# Fitting a minibinder to a rhodanese-like domain

This site poses a problem of mixed chemistry: acidic and basic side chains lie among hydrophobic patches and exposed backbone. A binder must cover the nonpolar surface without stranding the polar groups beside it.

The target is a rhodanese-like domain-containing protein from Periweissella beninensis, and the binder has 72 residues. All structures and binding effects here are computed, not measured.

Target sequence: MNMQKKYPSARKNINNNLTPQAIAQSIVSKNSPYFLIDIRKIPDEQHVKYIKSAHSIPRSELRALLPQFDKQKIYIICDWCAGSLASRKAIVTLLDAGLDAHELPGGVDVWYQMNLPTDS

Starting binder: SKYLTKKQLQKLMRSQQLREVSEIVLEETGVDEMDISDEISDKFKMEAIKLMKAGLSPEEIAEKLSKKFFGN

Predicted structure:
């Protein structure tokens, strides 16, 4: 069965209303509906900046943590770039669990280029 | 405030192209994305970006990657 046809929203993950700037503006507030998941697999010895408030959960670990996810949140999957197979797999995993999931447009790379909020 | 520079717009467009390549490959090969190992997913992404920088269209890239990674 073609998973793309089962989850049409996964194919249309970039939304004109869902931009890096809108997400950044939202996550600095106390009442943000967004929950950012950084799925990058970063070696322990490598020091990188993280998107502000993002939770570092490698893609392969998501399924085990699903019971802890709040269904009221809008999950934003962050990879080095958007459109990767890793991001797609993460979104399908969350959608299968009944969660609302989208990609961060442009990924972490665009976020950094736009100088949007980060944590080190 | 909501103004995007040329560089930011280019990187956003590359992400949209990567999504299009991935969708074409999966539709053409019938491969279940959940069956693709993380190692192959990473190599696929790296090769797709290389070919985008070389100027290939999403359709051309999808054809090359389908053959390289999935034998189609």
């Amino acid at each position: 069965m073609n998973m793309q046809k089962k989850y049409p929203s996964a194919r249309k993950n970039i939304n004109n209303n869902l931009t890096p700037q809108a997400i950044a503006q939202s996550i600095v507030s106390k009442n943000s509906p967004y929950f950012l998941i950084d799925i990058r697999k970063i070696p322990d010895e490598q020091h990188v900046k993280y998107i502000k408030s993002a939770h570092s959960i490698p893609r392969s670990e998501l399924r085990a943590l699903l019971p802890q996810f709040d269904k009221q949140k809008i999950y934003i999957i962050c990879d080095w770039c958007a459109g990767s197979l890793a991001s797609r797999k993460a979104i399908v995993t969350l959608l299968d669990a009944g969660l609302d999931a989208h990609e961060l447009p442009g990924g972490v790379d665009v976020w950094y280029q736009m100088n949007l909020p980060t944590d080190s | 405030s909501k103004y995007l520079t040329k560089k930011q717009l280019q990187k956003l467009m590359r992400s949209q192209q990567l999504r299009e390549v991935s969708e074409i490959v999966l539709e053409e090969t019938g491969v279940d994305e959940m069956d693709i190992s993380d190692e192959i997913s990473d190599k696929f992404k790296m090769e797709a970006i290389k070919l985008m920088k070389a100027g290939l269209s999403p359709e051309e890239i999808a054809e090359k990657l389908s053959k390289k990674f999935f034998g189609n």

Every replacement is in the binder. Each mutant is made from, and compared with, the best design so far.

## Tryptophan in place of Leu26

Is predicted binding gained or reduced with Trp26?

Result: Reduced. Leu26, in the binder's first helix, rests against target Leu85 and Arg88. With tryptophan the binder has no reliable placement, perhaps because the ring is too bulky here. Leucine stays.

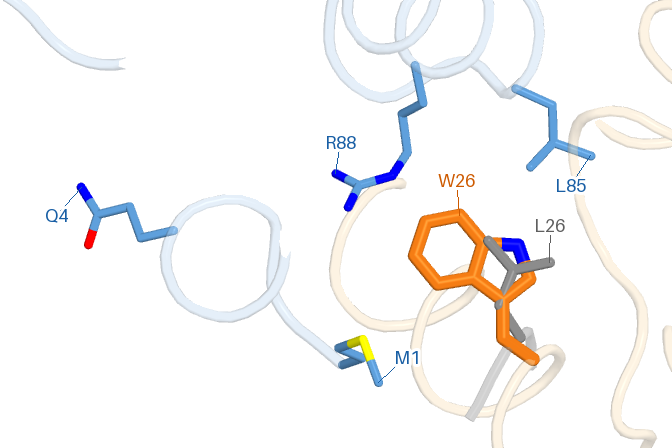
Tryptophan in place of Leu26 near target Leu85 and Arg88, with the old side chain gray, the new one orange and target residues blue. The close-ups each come from a single predicted structure, whose polar contacts are dashed; the discussion ignores those that don't recur across predictions.

## Phenylalanine in place of Leu12

Phe12: keep or toss, for predicted binding?

Result: Keep; modelled binding improves. Leu12, in the first helix, reaches only target Pro105, while phenylalanine also covers Gly106 and Val110. The broad ring probably buries more of this nonpolar patch. Phe12 is carried forward.

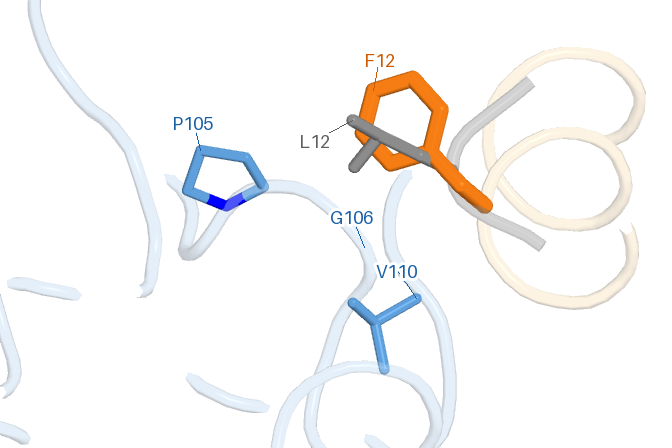
Phenylalanine in place of Leu12, with target Pro105, Gly106 and Val110.

## Leucine in place of Met34

Characterise the predicted effect of Leu34 on binding.

Result: Unfavourable: binding is expected to suffer. Both side chains reach from the binder's loop to target Lys89 and Val92, so the contacts do not explain the loss. Methionine's flexible, unbranched chain may simply fit better, and it stays.

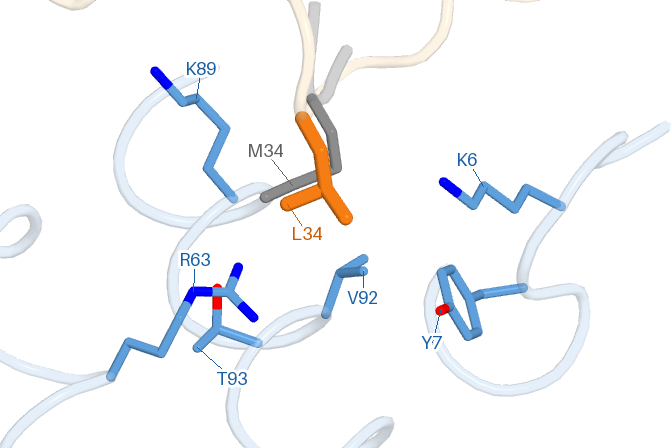
Leucine in place of Met34, with target Lys89, Val92 and Thr93.

## Lysine in place of Gln17, aspartate in place of Ser41

Does the model gain or lose binding with Lys17 and Asp41?

Result: It loses a great deal. Gln17, in the first helix, has no lasting target contact, and Ser41, in the second, only grazes target Leu85 and Lys89. The mutant cannot be placed with confidence. Neither new charge can be blamed individually, and both are dropped.

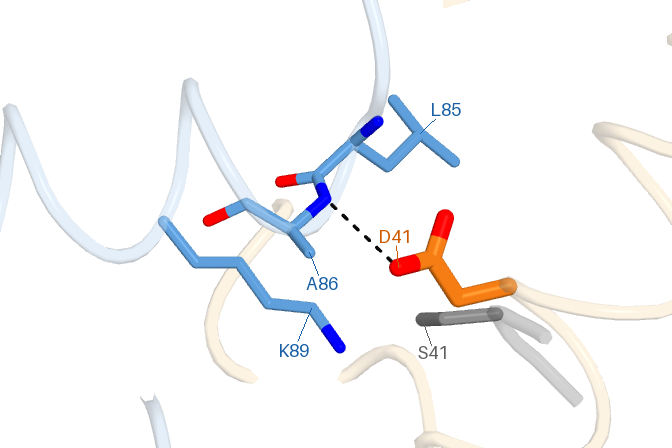
Aspartate in place of Ser41, with target Leu85, Ala86 and Lys89.

## Phenylalanine in place of Lys11

Going by predicted binding, should we keep or toss Phe11?

Result: Keep; the predicted gain is large. Like lysine, the ring lies against target Asp109 and Gln113 from the first helix. Elsewhere, binder Ser41 gains a hydrogen bond to target Lys89. Such similar contacts leave the size of the gain unexplained. Phe11 joins Phe12.

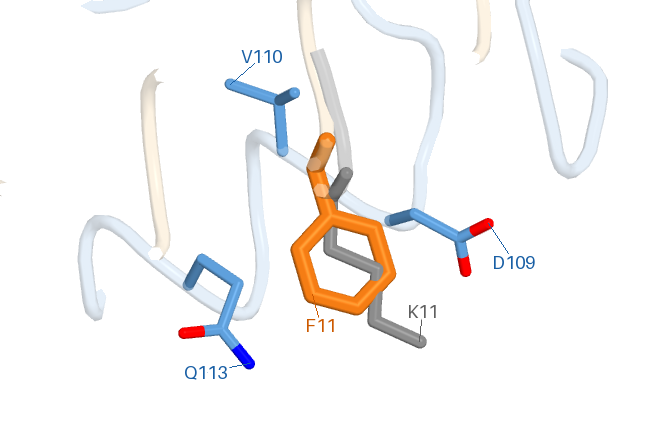
Phenylalanine in place of Lys11, with target Asp109, Val110 and Gln113.

## Tryptophan in place of Asp38

How does Trp38 affect computed binding?

Result: Unfavourably. Asp38, in the second helix, forms salt bridges with target Arg59 and Lys89. Tryptophan touches both, plus Ala86 and Ala90, but cannot pair with their charges, and binder Ser41 loses its hydrogen bond. Extra packing apparently does not repay these losses. Aspartate stays.

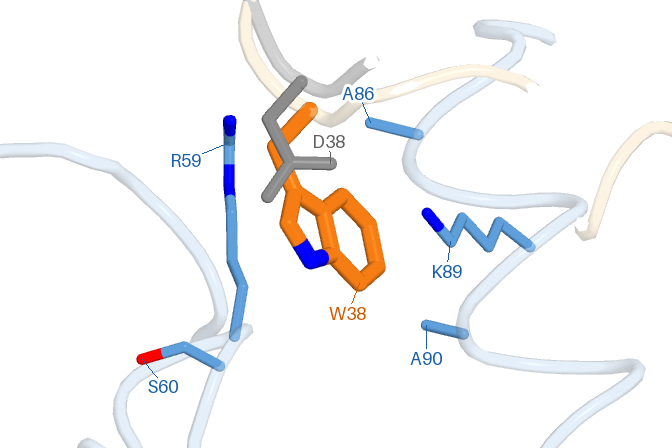
Tryptophan in place of Asp38, with target Arg59, Ala86, Lys89 and Ala90.

## Valine in place of Phe11

Is predicted binding gained or reduced with Val11?

Result: Greatly reduced. Valine still meets target Asp109 but trades Gln113 for Val110, and the hydrogen bond from binder Ser41 disappears. Valine branches close to the backbone, which may suit this helical position poorly. Phe11 stays.

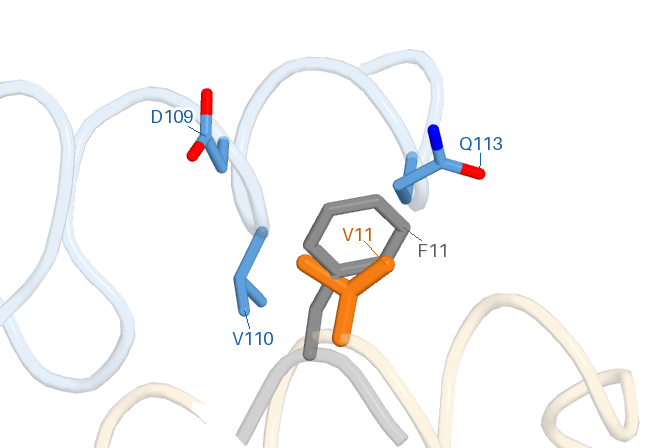
Valine in place of Phe11, with target Asp109, Val110 and Gln113.

## Valine in place of Phe12, threonine in place of Asp38

Val12 with Thr38: keep or toss, for predicted binding?

Result: Toss; modelled binding worsens sharply. Phe12 by now spans target Pro20, Pro105, Gly106, Val110 and Met114, while Asp38 pairs with target Arg59 and Lys89. Removing both ring and charge leaves no dependable pose, though their shares of the loss cannot be separated.

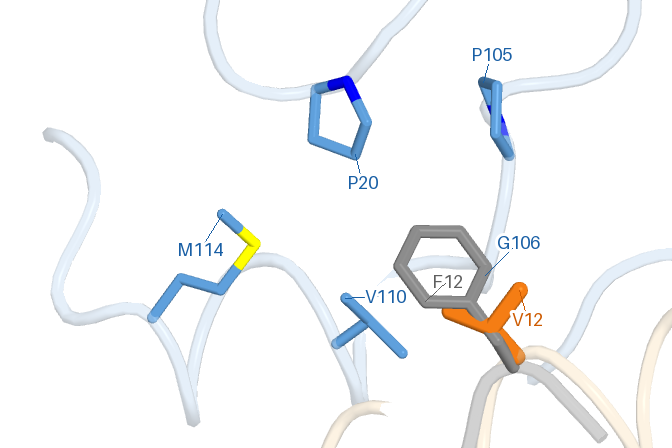
Valine in place of Phe12, with target Pro20, Pro105, Gly106, Val110 and Met114.

## Aspartate in place of Glu33, isoleucine in place of Met34

Characterise the predicted effect of Asp33 and Ile34 on binding.

Result: Strongly unfavourable. In the loop, Asp33 leaves glutamate's contacts with target Asn2 and Met3 and forms salt bridges with Arg59 and Arg63. Ile34 loses methionine's hold on target Lys89 and Val92.

The whole binder shifts: its Ser15 loses hydrogen bonds to the target backbone, and its Arg19 nears the like charge of target Arg88. New salt bridges may not compensate for a disturbed interface. Both replacements are dropped.

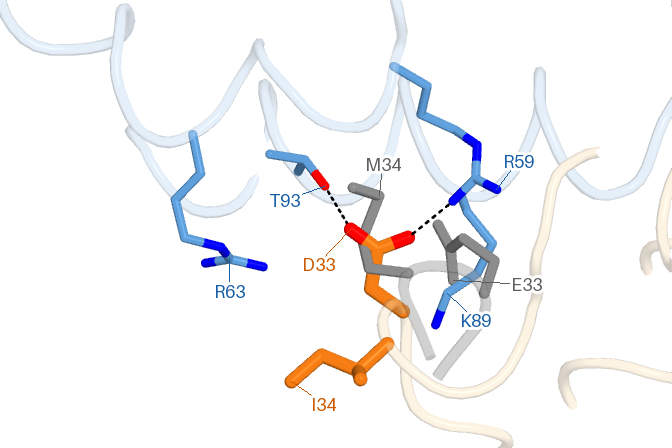
Aspartate in place of Glu33 and isoleucine in place of Met34, with the old binder laid onto the new pose near target Arg59, Arg63, Lys89 and Thr93.

## Serine in place of Lys7

Does the model gain or lose binding with Ser7?

Result: Neither; it is about unchanged. In the first helix, lysine's packing against target Gln113 gives way to a hydrogen bond with the same residue, while binder Ser41 loses its bond to target Lys89. Lys7 stays.

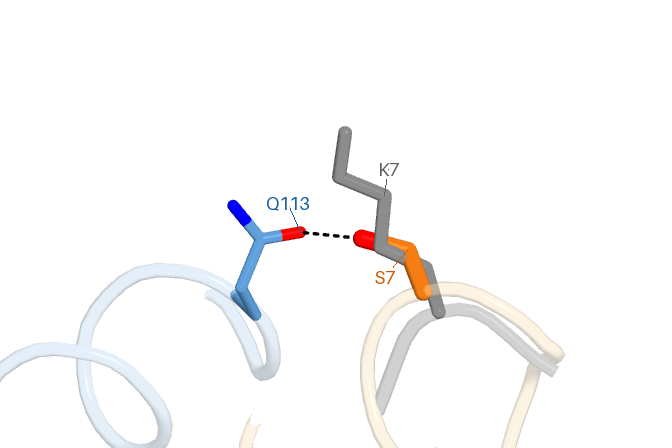
Serine in place of Lys7, with target Gln113.

## Asparagine in place of Ser15

Going by predicted binding, should we keep or toss Asn15?

Result: Toss; predicted binding worsens. From the first helix, Ser15 hydrogen-bonds to the backbone of both target Ala82 and Gly106. Asparagine keeps the Ala82 bond and touches Cys81, but loses Gly106. Binder Ser22 also loses its bond to target Gly83. A small hydroxyl seems better suited to this close approach.

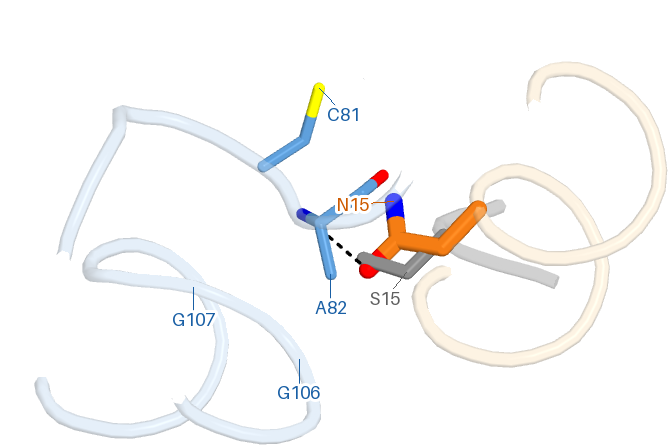
Asparagine in place of Ser15, with target Cys81, Ala82 and Gly106.

## Valine in place of Ser22, aspartate in place of Lys45

How do Val22 and Asp45 affect computed binding?

Result: Favourably. In the first helix, position 22 trades a hydrogen bond to the backbone of target Gly83 for packing on Leu85. In the second, position 45 gives up a salt bridge with target Asp79 and now puts a like charge beside it.

However, Asp45 also packs against target Ser84 and Leu85 and hydrogen-bonds to the backbone of Leu85 and Ala86. A carboxylate suits the free backbone NH groups at the start of a helix, which may outweigh the repulsion. Neither replacement is tested alone, and both are carried forward.

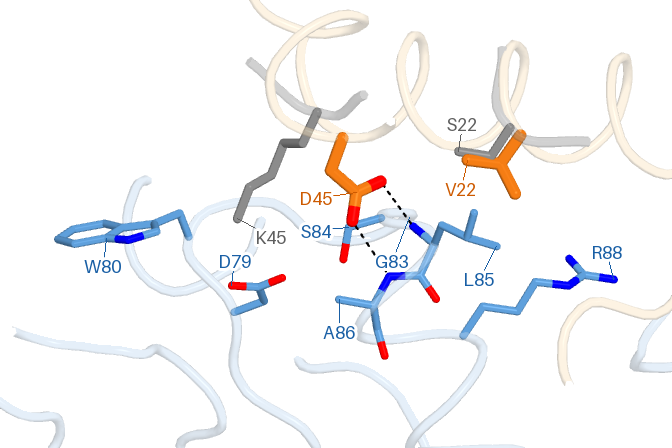
Aspartate in place of Lys45 and valine in place of Ser22, with target Asp79, Gly83, Ser84, Leu85 and Ala86.

## Alanine in place of Phe11

Is predicted binding gained or reduced with Ala11?

Result: Neither, to any clear degree. Alanine keeps target Asp109 and Gln113 and adds Val110, so the ring appears dispensable in this design. Alanine favors helices more than valine does, which may explain their different outcomes, although they are tested in different backgrounds. Phe11 stays.

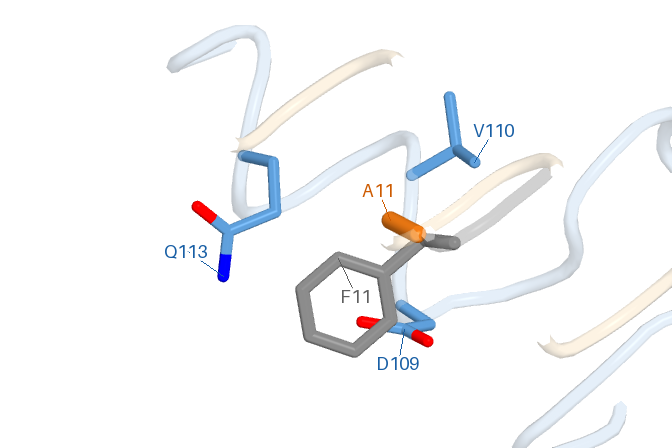
Alanine in place of Phe11, with target Asp109, Val110 and Gln113.

## Leucine in place of Gln8

Leu8: keep or toss, for predicted binding?

Result: Either; modelled binding barely changes. Leucine preserves this first-helix position's packing on target Gln113 and Met114 but loses the hydrogen bond to the Gln113 backbone. That bond seems to matter little. Gln8 stays.

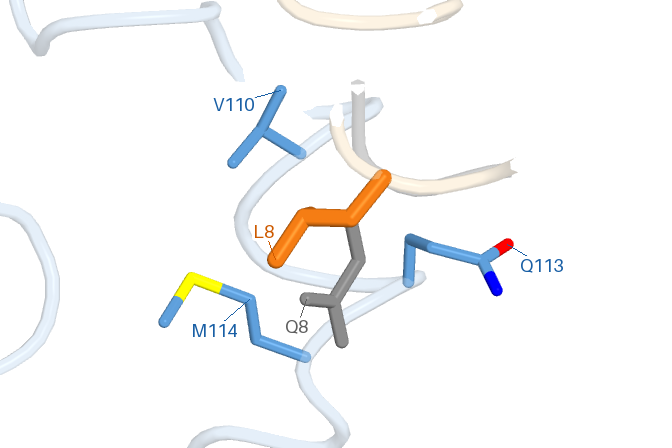
Leucine in place of Gln8, with target Gln113 and Met114.

## Tyrosine in place of Phe12

Characterise the predicted effect of Tyr12 on binding.

Result: Neutral: binding is expected to be much the same. Tyrosine loses target Pro20 but still covers Pro105, Gly106, Val110 and Met114, and its hydroxyl adds no hydrogen bond to the target. Phe12 stays.

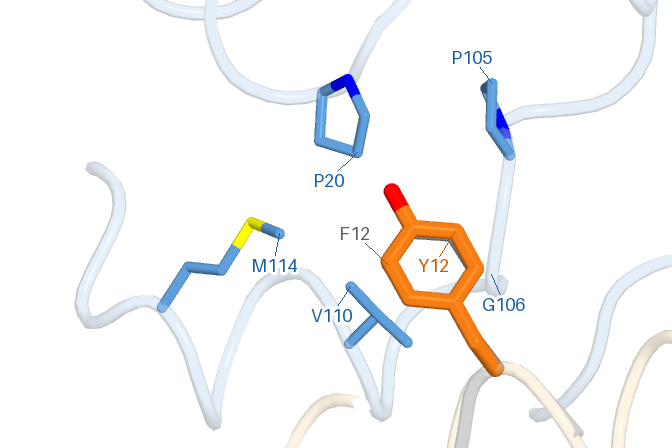
Tyrosine in place of Phe12, with target Pro20, Pro105, Gly106, Val110 and Met114.

## Histidine in place of Leu4, valine in place of Ser37

Does the model gain or lose binding with His4 and Val37?

Result: Neither, or nearly so. Both positions lie in loops. Leu4 skims target Met114 and histidine makes no lasting contact, while both serine and valine only brush target Lys89. Binder Phe12 loses part of its packing, possibly offset by new contacts from binder Lys2 and Tyr3. Neither replacement is kept.

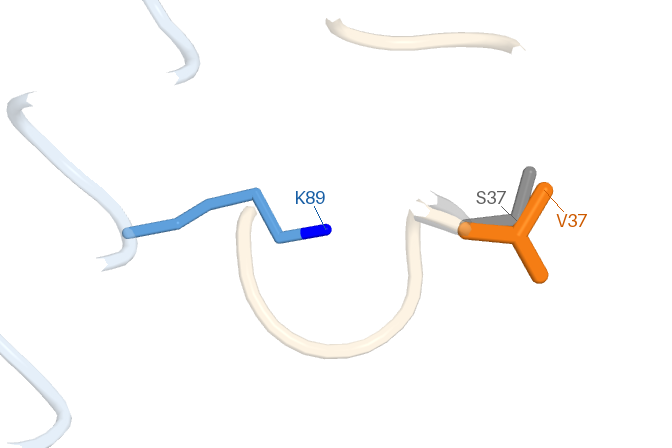
Valine in place of Ser37, with target Lys89.

## Glutamate in place of Gln8

Going by predicted binding, should we keep or toss Glu8?

Result: Either; the prediction hardly moves. Like leucine, glutamate packs on target Gln113 and Met114 without the backbone hydrogen bond, suggesting a tolerant position. Gln8 stays.

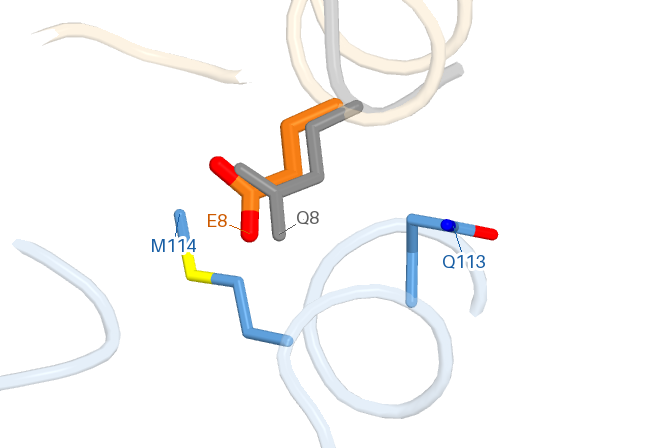
Glutamate in place of Gln8, with target Gln113 and Met114.

## Tryptophan in place of Phe12, glutamate in place of Leu26

How do Trp12 and Glu26 affect computed binding?

Result: Unfavourably. Trp12 keeps most of phenylalanine's patch but loses target Met114. Glu26 exchanges packing on target Arg88 for salt bridges with Arg88 and Lys5, while binder Glu33 loses its own bridge to Arg88. The two acids may compete, or the larger ring may fit less well. Both replacements are dropped.

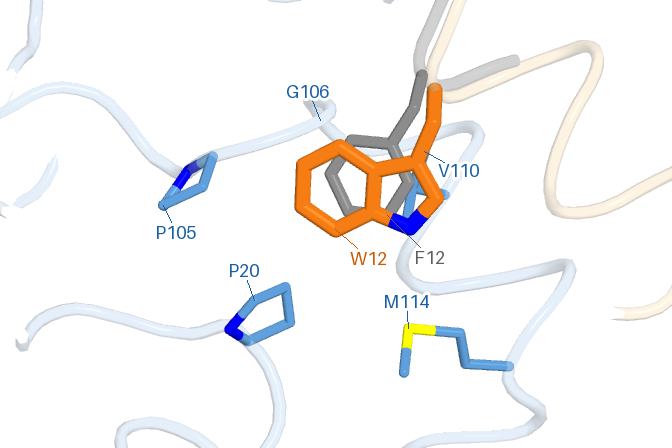
Tryptophan in place of Phe12, with target Pro20, Pro105, Gly106, Val110 and Met114.

## The resulting design

The best design overall carries Phe11, Phe12, Val22 and Asp45. It is predicted to bind far better than the starting binder, with a confidently modelled interface.

Final binder: SKYLTKKQLQFFMRSQQLREVVEIVLEETGVDEMDISDEISDKFDMEAIKLMKAGLSPEEIAEKLSKKFFGN

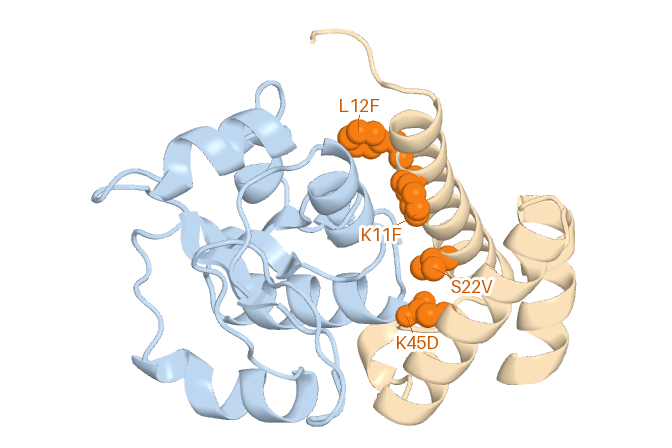
The whole final complex, with the target pale blue, the binder pale orange and side chains that differ from the start as orange spheres.

## What this target wants

Along the binder's first helix, the predictions favor phenylalanine or tyrosine at 12, over the target's Pro105 and Val110 patch, and a small serine at 15 to bond with the target backbone. Phenylalanine at 11 brings a large predicted gain, although alanine later serves about as well. Positions 7 and 8 tolerate the replacements tried.

Around target Leu85, the predictions favor Val22 together with Asp45, which bonds to the target backbone. Toward the target's basic Arg59, Arg88 and Lys89, they favor keeping the binder's acidic Glu33 and Asp38, with Leu26 and Met34 supplying nonpolar packing.

Replacements to avoid, on these predictions, are valine at 11, asparagine at 15, tryptophan at 26 or 38, and leucine at 34. More contacts or new salt bridges are no guarantee of better predicted binding, so check what each replacement costs the rest of the interface.